The target is UPF0178 protein HMPREF9194_01538, from Spirochaetota: MANLTVWVDADSCPVGVRAMIIRFAHRLQIPAVFAANRPVPLEPPSPFIRMQISDATPDAADNYIVEHCGEDDVVVTRDIPLASRLVEKGITVLNDRGVVYTDENIRERLSLRNFNLELYENGLKGDQTGSFGKKELNLFANSFDRELQKKLKRTANKV

The starting design is an 89-residue minibinder: GFEEFDEFWEELMEALVEGGDIEDEDDIMFLIEFKDELKRKWEAKKKTDPEYAGKSDDDAREFLLEIMGDEEAFKEKVKEALREFRRRR

The two are predicted to dock like this:
């Protein structure tokens, strides 16, 4: 039985990244769980993919991921508080651009006092339309592949 | 293992994105699968050819580049494979 599961914070996940994760899960035959507080389209259907819908209670989907993911799993999220909780547990976490979170780079994001505010203000919501094109998807795909291969290689080396 | 080859491949894919050679996520997945196929061919070469049995996976990039002449020729071969992939779907 594979010991690797991919967990996705589906409330913050771009459509292209969701589709990419589904393709990886199918190709590598590993489970992927998409957690959210309301249904998110997951196409095409696959025996490796499931949607976990949590109560509308704040953080219910996040708590589900934290409670159920294992130390050899991979989590995809943009949510810094969720990522911080998972990284403290030693769990591999990526965002939708393929940035692998560490204690250091999470602190960097938080220690840049106006980082998020400055991006929103200077990007003016229209100028930083949250562009997510081929470049961003390429970065995610390569990083995700690299992290998955690390996990799968570790599993293959077990007796 | 394949760290140097993986870095080379990622740089190649970034260049293909910037050059407009990648059209969608199907192209990205194809190229990642193509990379894995090349790694498998290198591993098979090491197992079947005594001259290569002692070489490391870091030599894979150099080997592939030598066969194709240089990095630009290799890049063109990858572009052709991608165009062929698109024609088939």
């Amino acid at each position: 039985m594979a010991n690797l599961t991919v967990w996705v914070d589906a409330d913050s996940c771009p459509v292209g990244v969701r589709a990419m994760i589904i393709r990886f899960a199918h190709r590598l035959q590993i489970p992927a769980v998409f957690a959210a507080n309301r249904p998110v389209p997951l196409e095409p259907p696959s025996p490796f993919i499931r949607m976990q819908i949590s109560d509308a209670t704040p953080d219910a989907a996040d708590n589900y991921i934290v409670e159920h993911c294992g130390e050899d799993d991979v989590v995809v999220t943009r949510d810094i508080p969720l990522a911080s909780r998972l990284v403290e547990k030693g769990i591999t976490v990526l965002n939708d651009r393929g940035v692998v979170y560490t204690d250091e780079n999470i602190r960097e994001r938080l220690s840049l006092r106006n980082f998020n505010l400055e991006l929103y203000e200077n990007g003016l919501k229209g100028d930083q339309t949250g562009s997510f094109g081929k470049k961003e998807l390429n970065l995610f795909a390569n990083s995700f592949d690299r992290e998955l291969q690390k996990k799968l290689k570790r599993t293959a080396n077990k007796v | 293992g394949f760290e140097e080859f993986d870095e080379f491949w990622e740089e190649l894919m970034e260049a293909l994105v910037e050059g407009g050679d990648i059209e969608d996520e199907d192209d990205i997945m194809f190229l990642i699968e193509f990379k894995d196929e090349l790694k498998r061919k290198w591993e098979a070469k090491k197992k079947t050819d005594p001259e290569y049995a002692g070489k490391s996976d870091d030599d894979a990039r150099e080997f592939l580049l030598e066969i194709m002449g240089d990095e630009e020729a290799f890049k063109e071969k990858v572009k052709e494979a991608l165009r062929e992939f698109r024609r088939r779907r």

The site is helical. One stretch of the target supplies M20, R23, F24 and R27, and another runs from K134 to Q149. The binder meets them with helix 1, helix 2 and the loop between. All structures and binding effects here come from prediction, not from laboratory tests.

Each mutant is made from, and compared with, the parent, meaning the best design so far. Mutations are always in the binder, and the residues they contact are the target's.

Problem. Is the predicted effect of F2->Y, F8->L and M13->K on affinity positive, negative or null?

Solution. Strongly negative. All lie in helix 1, where positions 2 and 8 make no lasting contact before or after. M13 rests against the target's N138, whereas K13 hydrogen-bonds to N142 instead. The lost packing may matter, though L8 could also loosen the binder's fold.

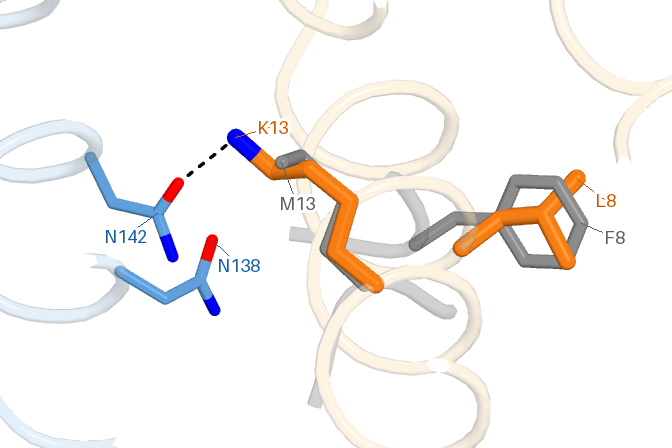
M13->K and F8->L near the target's N138 and N142, with old side chains gray, new ones orange and target residues blue. Dashes in these pictures mark polar contacts in a single prediction; the text follows the consensus of the predictions, so the two can differ.

Problem. Do I22->E, D26->E and E33->L make this a weaker binder in the model?

Solution. Yes, weaker. Loop position 22 loses its backbone hydrogen bond to the target's K134. In helix 2, E26 keeps the salt bridge to R23, and L33 adds F24 to its R27 contact. The binder also repositions, so its E10 leaves N142 and R146 and its M13 leaves N138, losses that probably outweigh the gains.

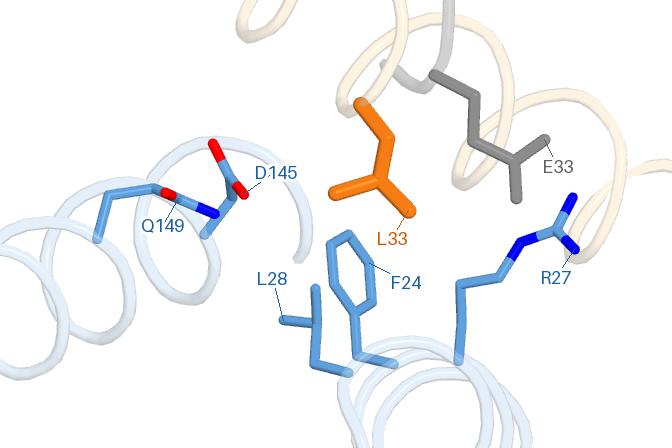
E33->L beside the target's F24 and R27.

Problem. Do E10->Q, M13->L and I28->L leave predicted affinity intact?

Solution. No, it drops sharply, and the model cannot place the binder reliably. In the parent, E10 of helix 1 pairs with the target's R146, M13 lies against N138, and I28 of helix 2 nestles among M20, L137 and N138. Glutamine lacks the charge and leucine changes both nonpolar shapes, so any could be responsible.

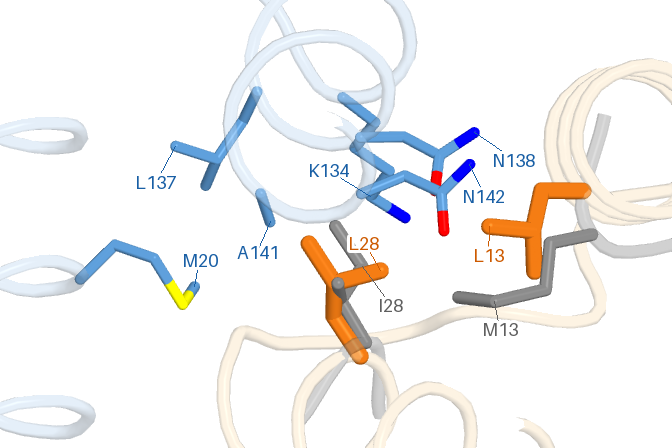
I28->L and M13->L near the target's M20, L137 and N138.

Problem. Do E10->N, I32->M and D36->L leave predicted binding unchanged?

Solution. No, it falls a long way. N10 hydrogen-bonds to the target's N142 but gives up the R146 salt bridge. In helix 2, M32 keeps isoleucine's contacts with F24, A141 and D145 and adds N142, while L36 forfeits aspartate's bridge to R27. The binder's K35 also parts from D145. The lost charge pairs are a plausible cause.

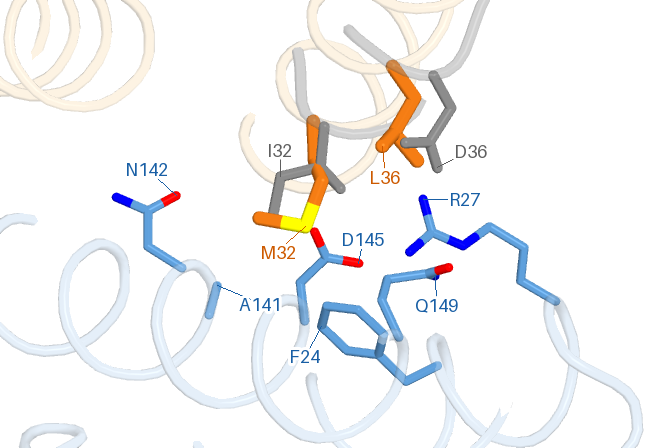
I32->M and D36->L near the target's F24, R27 and D145.

Problem. In brief, what is the computed effect of E14->M, I22->V and E25->R on binding?

Solution. Very negative, with no trustworthy placement. In the parent, E14 of helix 1 grazes the target's N138 and L139, I22 holds K134 through its backbone, and E25 of helix 2 skims M20, R23 and L137. An arginine at 25 might repel R23, but that is only a guess.

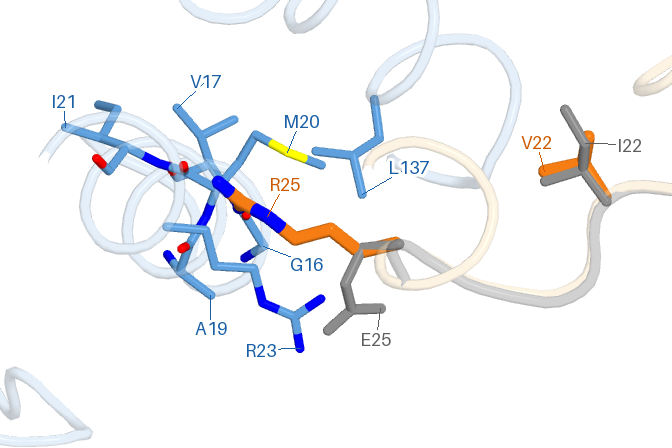
E25->R and I22->V, overlaid on the parent's pose, near the target's M20, R23 and L137.

Problem. Is the predicted effect of D6->F, M29->Y and R86->K positive, negative or null?

Solution. Positive, and this mutant becomes the parent. In helix 2, Y29 keeps methionine's contacts with the target's M20, R23 and F24, reaches R27, and hydrogen-bonds to R27 and the R23 backbone. A broad ring suits this mix of nonpolar and arginine side chains. F6 in helix 1 newly brushes R146, and position 86 in helix 4 stays clear. Y29 is the likeliest contributor, though it is not tested alone.

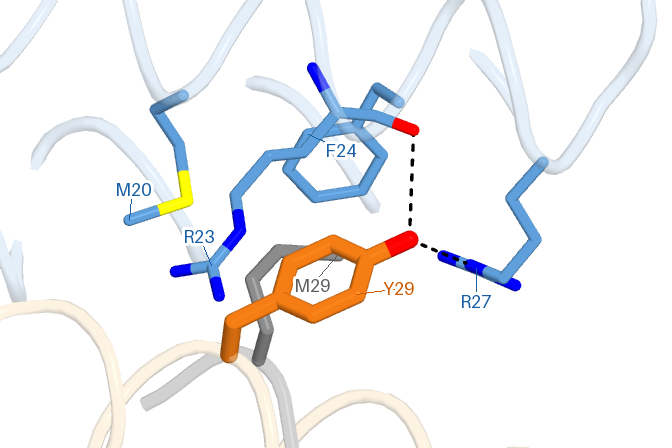
M29->Y among the target's M20, R23, F24 and R27.

Problem. Do M13->I, E14->H and E33->L make this a weaker binder in the model?

Solution. Yes, much weaker. I13 still meets the target's N138, L33 still meets R27, and H14 now leans on K135. However, the binder's E10 loses N142 and R146, and its V17 loses N138. Helix 1 seems to sit less well, despite a new salt bridge from its E18 to K135.

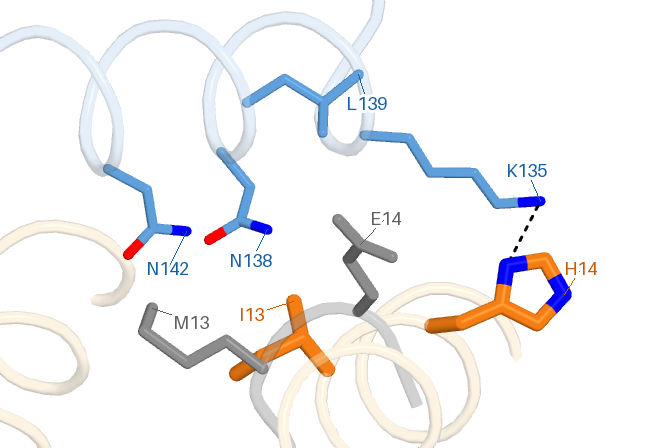
M13->I and E14->H near the target's K135 and N138.

Problem. Do V17->A, I32->M and K39->R leave predicted affinity intact?

Solution. No, it drops steeply. V17 in helix 1 fits against the target's K134, K135 and N138, but the smaller alanine only grazes N138. M32 trades D145 for N142, and the binder's Y29 and E33 lose packing against R27. R39 in helix 2 gains a salt bridge to D145 and firmer contact with Q149, apparently too little compensation.

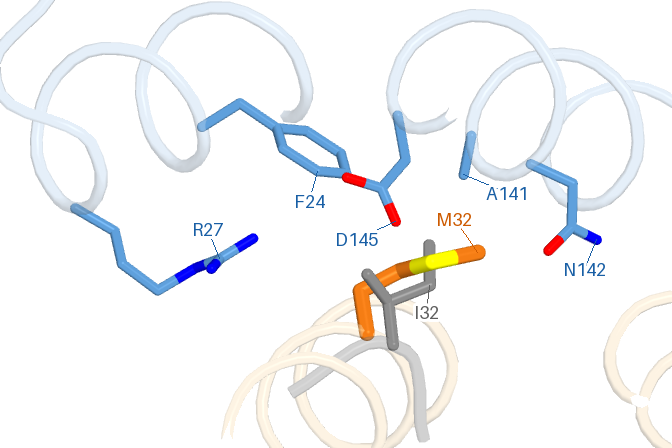
I32->M near the target's F24, A141, N142 and D145.

Problem. Do F6->L, E23->Q and I32->V leave predicted binding unchanged?

Solution. No, it goes far down. V32, one carbon shorter than isoleucine, keeps the target's F24 but no longer reaches A141 or D145. L6 loses the light touch on R146, and loop position 23 skims K134 either way. Underfilling at 32 is the most visible explanation.

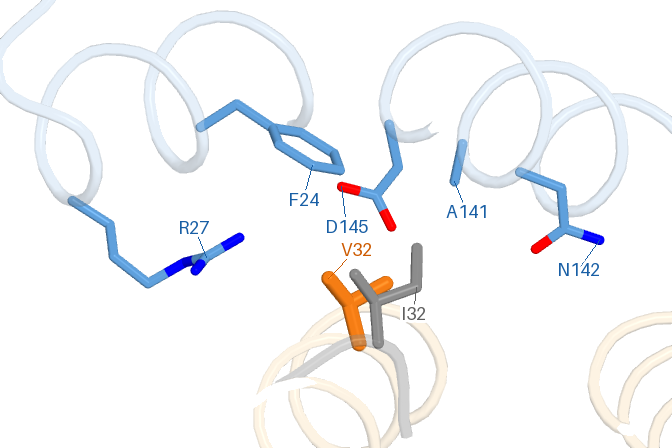
I32->V near the target's F24, A141 and D145.

Problem. In brief, what is the computed effect of W9->S, E10->W and E14->T?

Solution. Negative. In helix 1, S9 loses a faint contact with the target's N142, and T14 hydrogen-bonds to N138. W10 spreads over L139, N142, S143 and R146 but cannot form a salt bridge. The binder's M13 also leaves N138, and its Y29 leaves F24. The added surface does not seem to repay these losses.

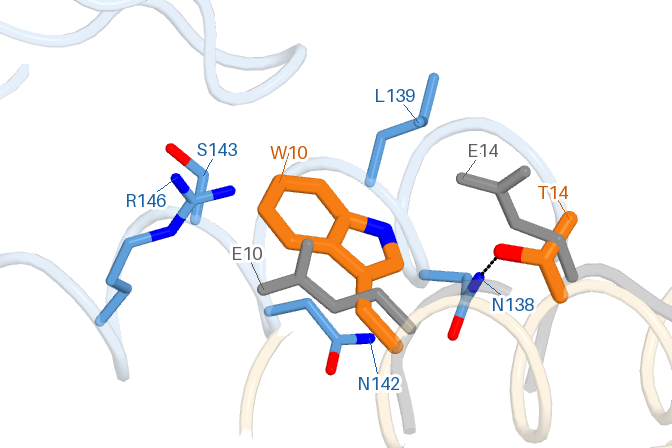
E10->W and E14->T near the target's N138, L139, N142 and R146.

Problem. Is the predicted effect of E25->D, Y29->F and E66->R positive, negative or null?

Solution. Essentially null, so the parent stays. D25 preserves the salt bridge that E25 makes to the target's R23 in this parent, and position 66 in helix 3 stays off the interface. F29 keeps tyrosine's packing without its hydrogen bonds, which suggests that the ring matters more than the hydroxyl.

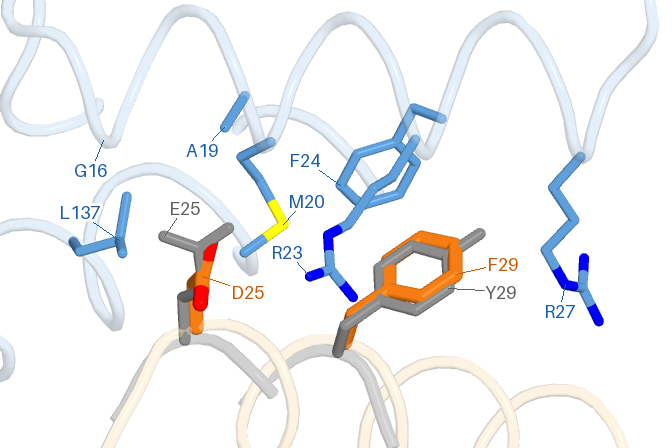
Y29->F and E25->D near the target's M20, R23, F24 and R27.

Problem. Do M13->Y, D26->R and D57->Y make this a weaker binder in the model?

Solution. Yes, far weaker, and no dependable complex emerges. Tyrosine may be too bulky where M13 meets the target's N138, and R26 puts a positive charge where aspartate pairs with R23. D57 in helix 3 only skims K153 in the parent, making it a less likely cause.

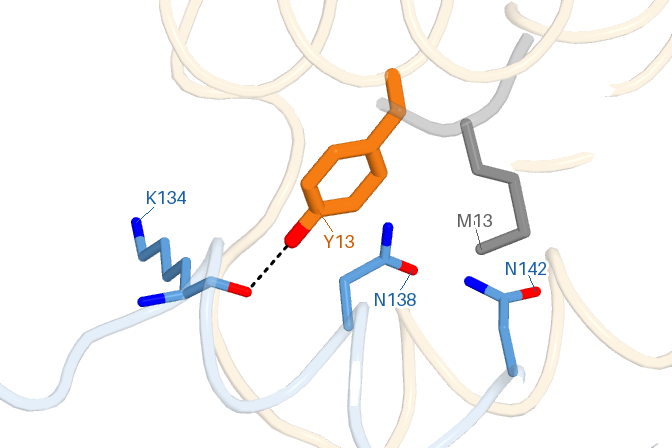
M13->Y near the target's K134, N138 and N142.

Problem. Do E10->Q, I22->E and I28->T leave predicted affinity intact?

Solution. No, it falls heavily, and the binder's position is uncertain. The charge facing the target's R146 is removed, and the loop residue holding K134 is altered. Threonine is also smaller and more polar than I28, probably a poor match for M20 and L137.

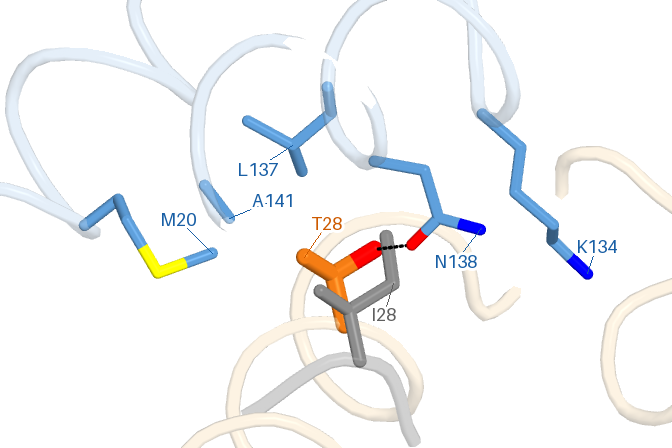
I28->T near the target's M20, L137 and N138.

Problem. Do E3->M, M13->Q and E23->R leave predicted binding unchanged?

Solution. No, it declines greatly. Q13 keeps contact with the target's N138 and adds hydrogen bonds to N138 and N142. M3 in helix 1 loses a slight contact with R146, R23 of the binder still skims K134, and its Y29 drops a hydrogen bond. These contacts do not explain so large a loss.

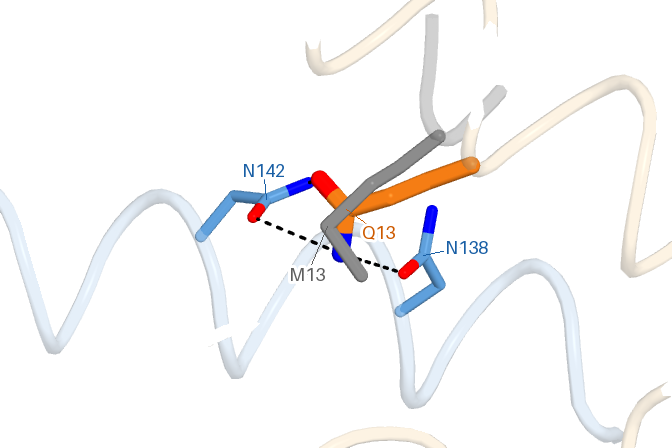
M13->Q beside the target's N138 and N142.

Problem. In brief, what is the computed effect of E3->R, E10->K and E33->N?

Solution. Strongly negative, without a credible placement. Positions 3 and 10 both turn from negative to positive near the target's R146, so repulsion is a reasonable inference. N33 also shortens the side chain that lies against R27 in the parent.

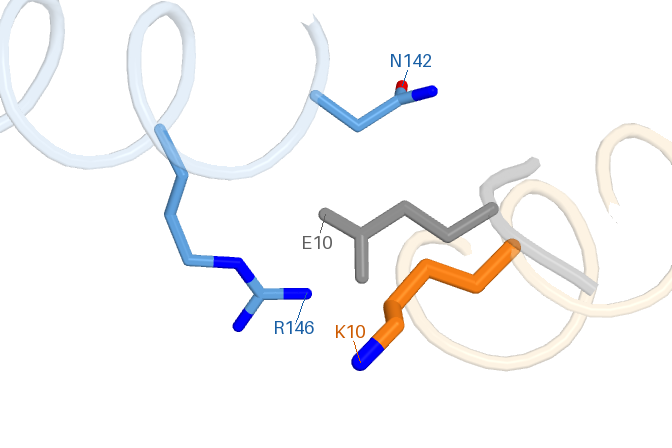
E10->K, overlaid on the parent's pose, near the target's N142 and R146.

Problem. Is the predicted effect of E10->Q, E18->N and K35->H positive, negative or null?

Solution. Very negative, and the model settles on no reliable arrangement. In the parent, E10 pairs with the target's R146, K35 in helix 2 pairs with D145, and E18 in helix 1 brushes K135. The replacements are all largely uncharged, which probably removes attraction that holds both helices in place.

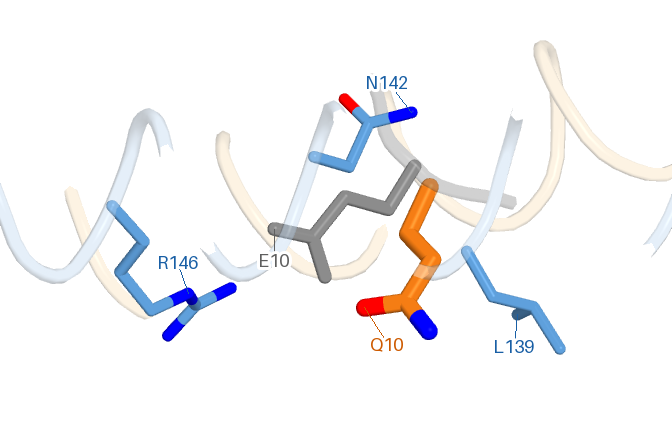
E10->Q, overlaid on the parent's pose, near the target's L139, N142 and R146.

Problem. Do E7->D, D36->H and I67->E make this a weaker binder in the model?

Solution. No, stronger, and this mutant becomes the parent. In helix 1, D7 forms a salt bridge with the target's R146, which E7 only grazes. D36 pairs with R27 but sits near the similarly charged D145, whereas H36 hydrogen-bonds to D145 and rests against it and Q149. Removing repulsion may not be enough, since the L36 mutant does that too and loses. Position 67 in helix 3 makes no contact. The credit cannot be divided.

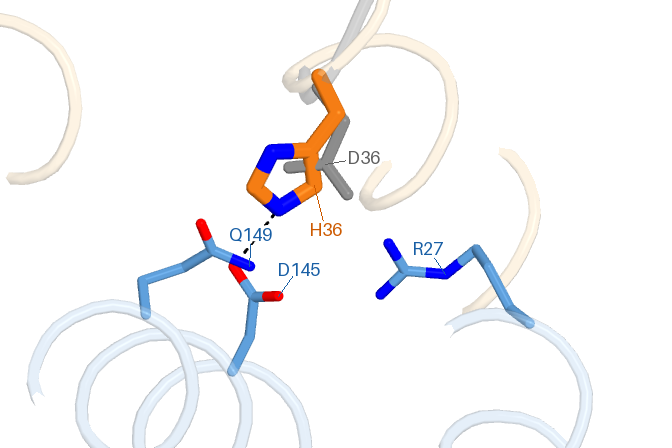
D36->H near the target's R27, D145 and Q149.

Problem. Do D7->E, E33->D and K35->E leave predicted affinity intact?

Solution. No, it drops sharply. E7 loses the bridge to the target's R146, and E35 replaces attraction to D145 with likely repulsion. The binder's I32 also leaves N142, and its H36 leaves Q149. A new salt bridge from D33 to R27 does not appear to make up for this.

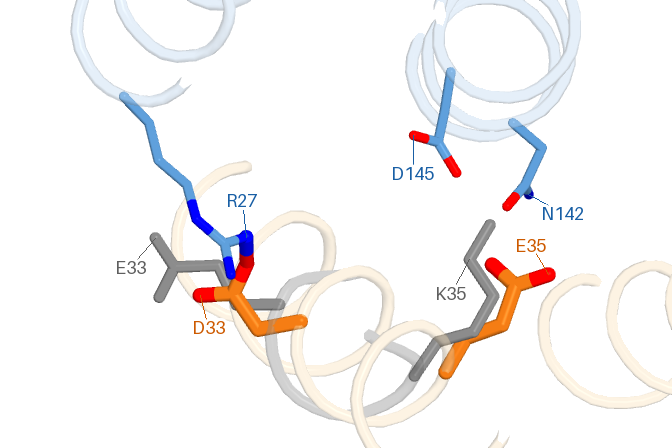
K35->E and E33->D near the target's R27, N142 and D145.

The best design carries D6->F, M29->Y and R86->K together with E7->D, D36->H and I67->E. It is predicted to bind far better than the start, with a confidently modelled interface.

Its sequence is: GFEEFFDFWEELMEALVEGGDIEDEDDIYFLIEFKHELKRKWEAKKKTDPEYAGKSDDDAREFLLEEMGDEEAFKEKVKEALREFKRRR

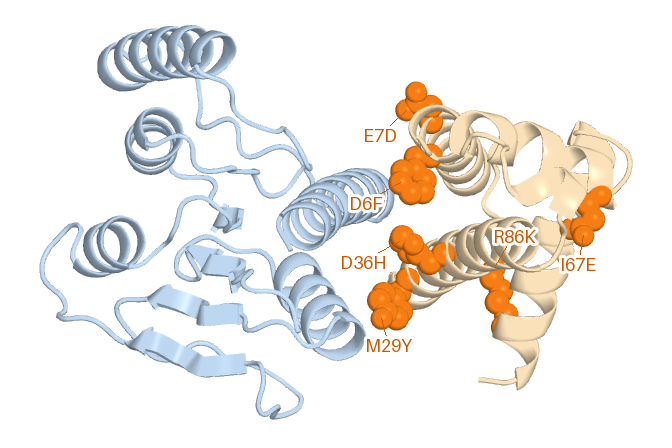
The final complex, with the target pale blue, the binder pale orange and side chains that differ from the start as orange spheres.

The predictions favor a nonpolar center on the binder: I28 against the target's M20 and L137, I32 against F24 and A141, and an aromatic ring, tyrosine or phenylalanine, at 29 over M20 and R23. Alongside, they favor the binder's M13 and V17 against the target's N138, with its I22 backbone holding K134.

Around that center they favor matched charges: acids at binder positions 7 (aspartate) and 10 (glutamate) for the target's R146, acids at 25 and 26 for R23, E33 alongside R27, and K35 with H36 for D145.

Because mutations come in groups, what to avoid is also inferred. The predictions disfavor neutralizing or reversing those charge pairs, shrinking or reshaping the nonpolar side chains at 17, 28 and 32, and replacing M13, even with a residue that adds hydrogen bonds.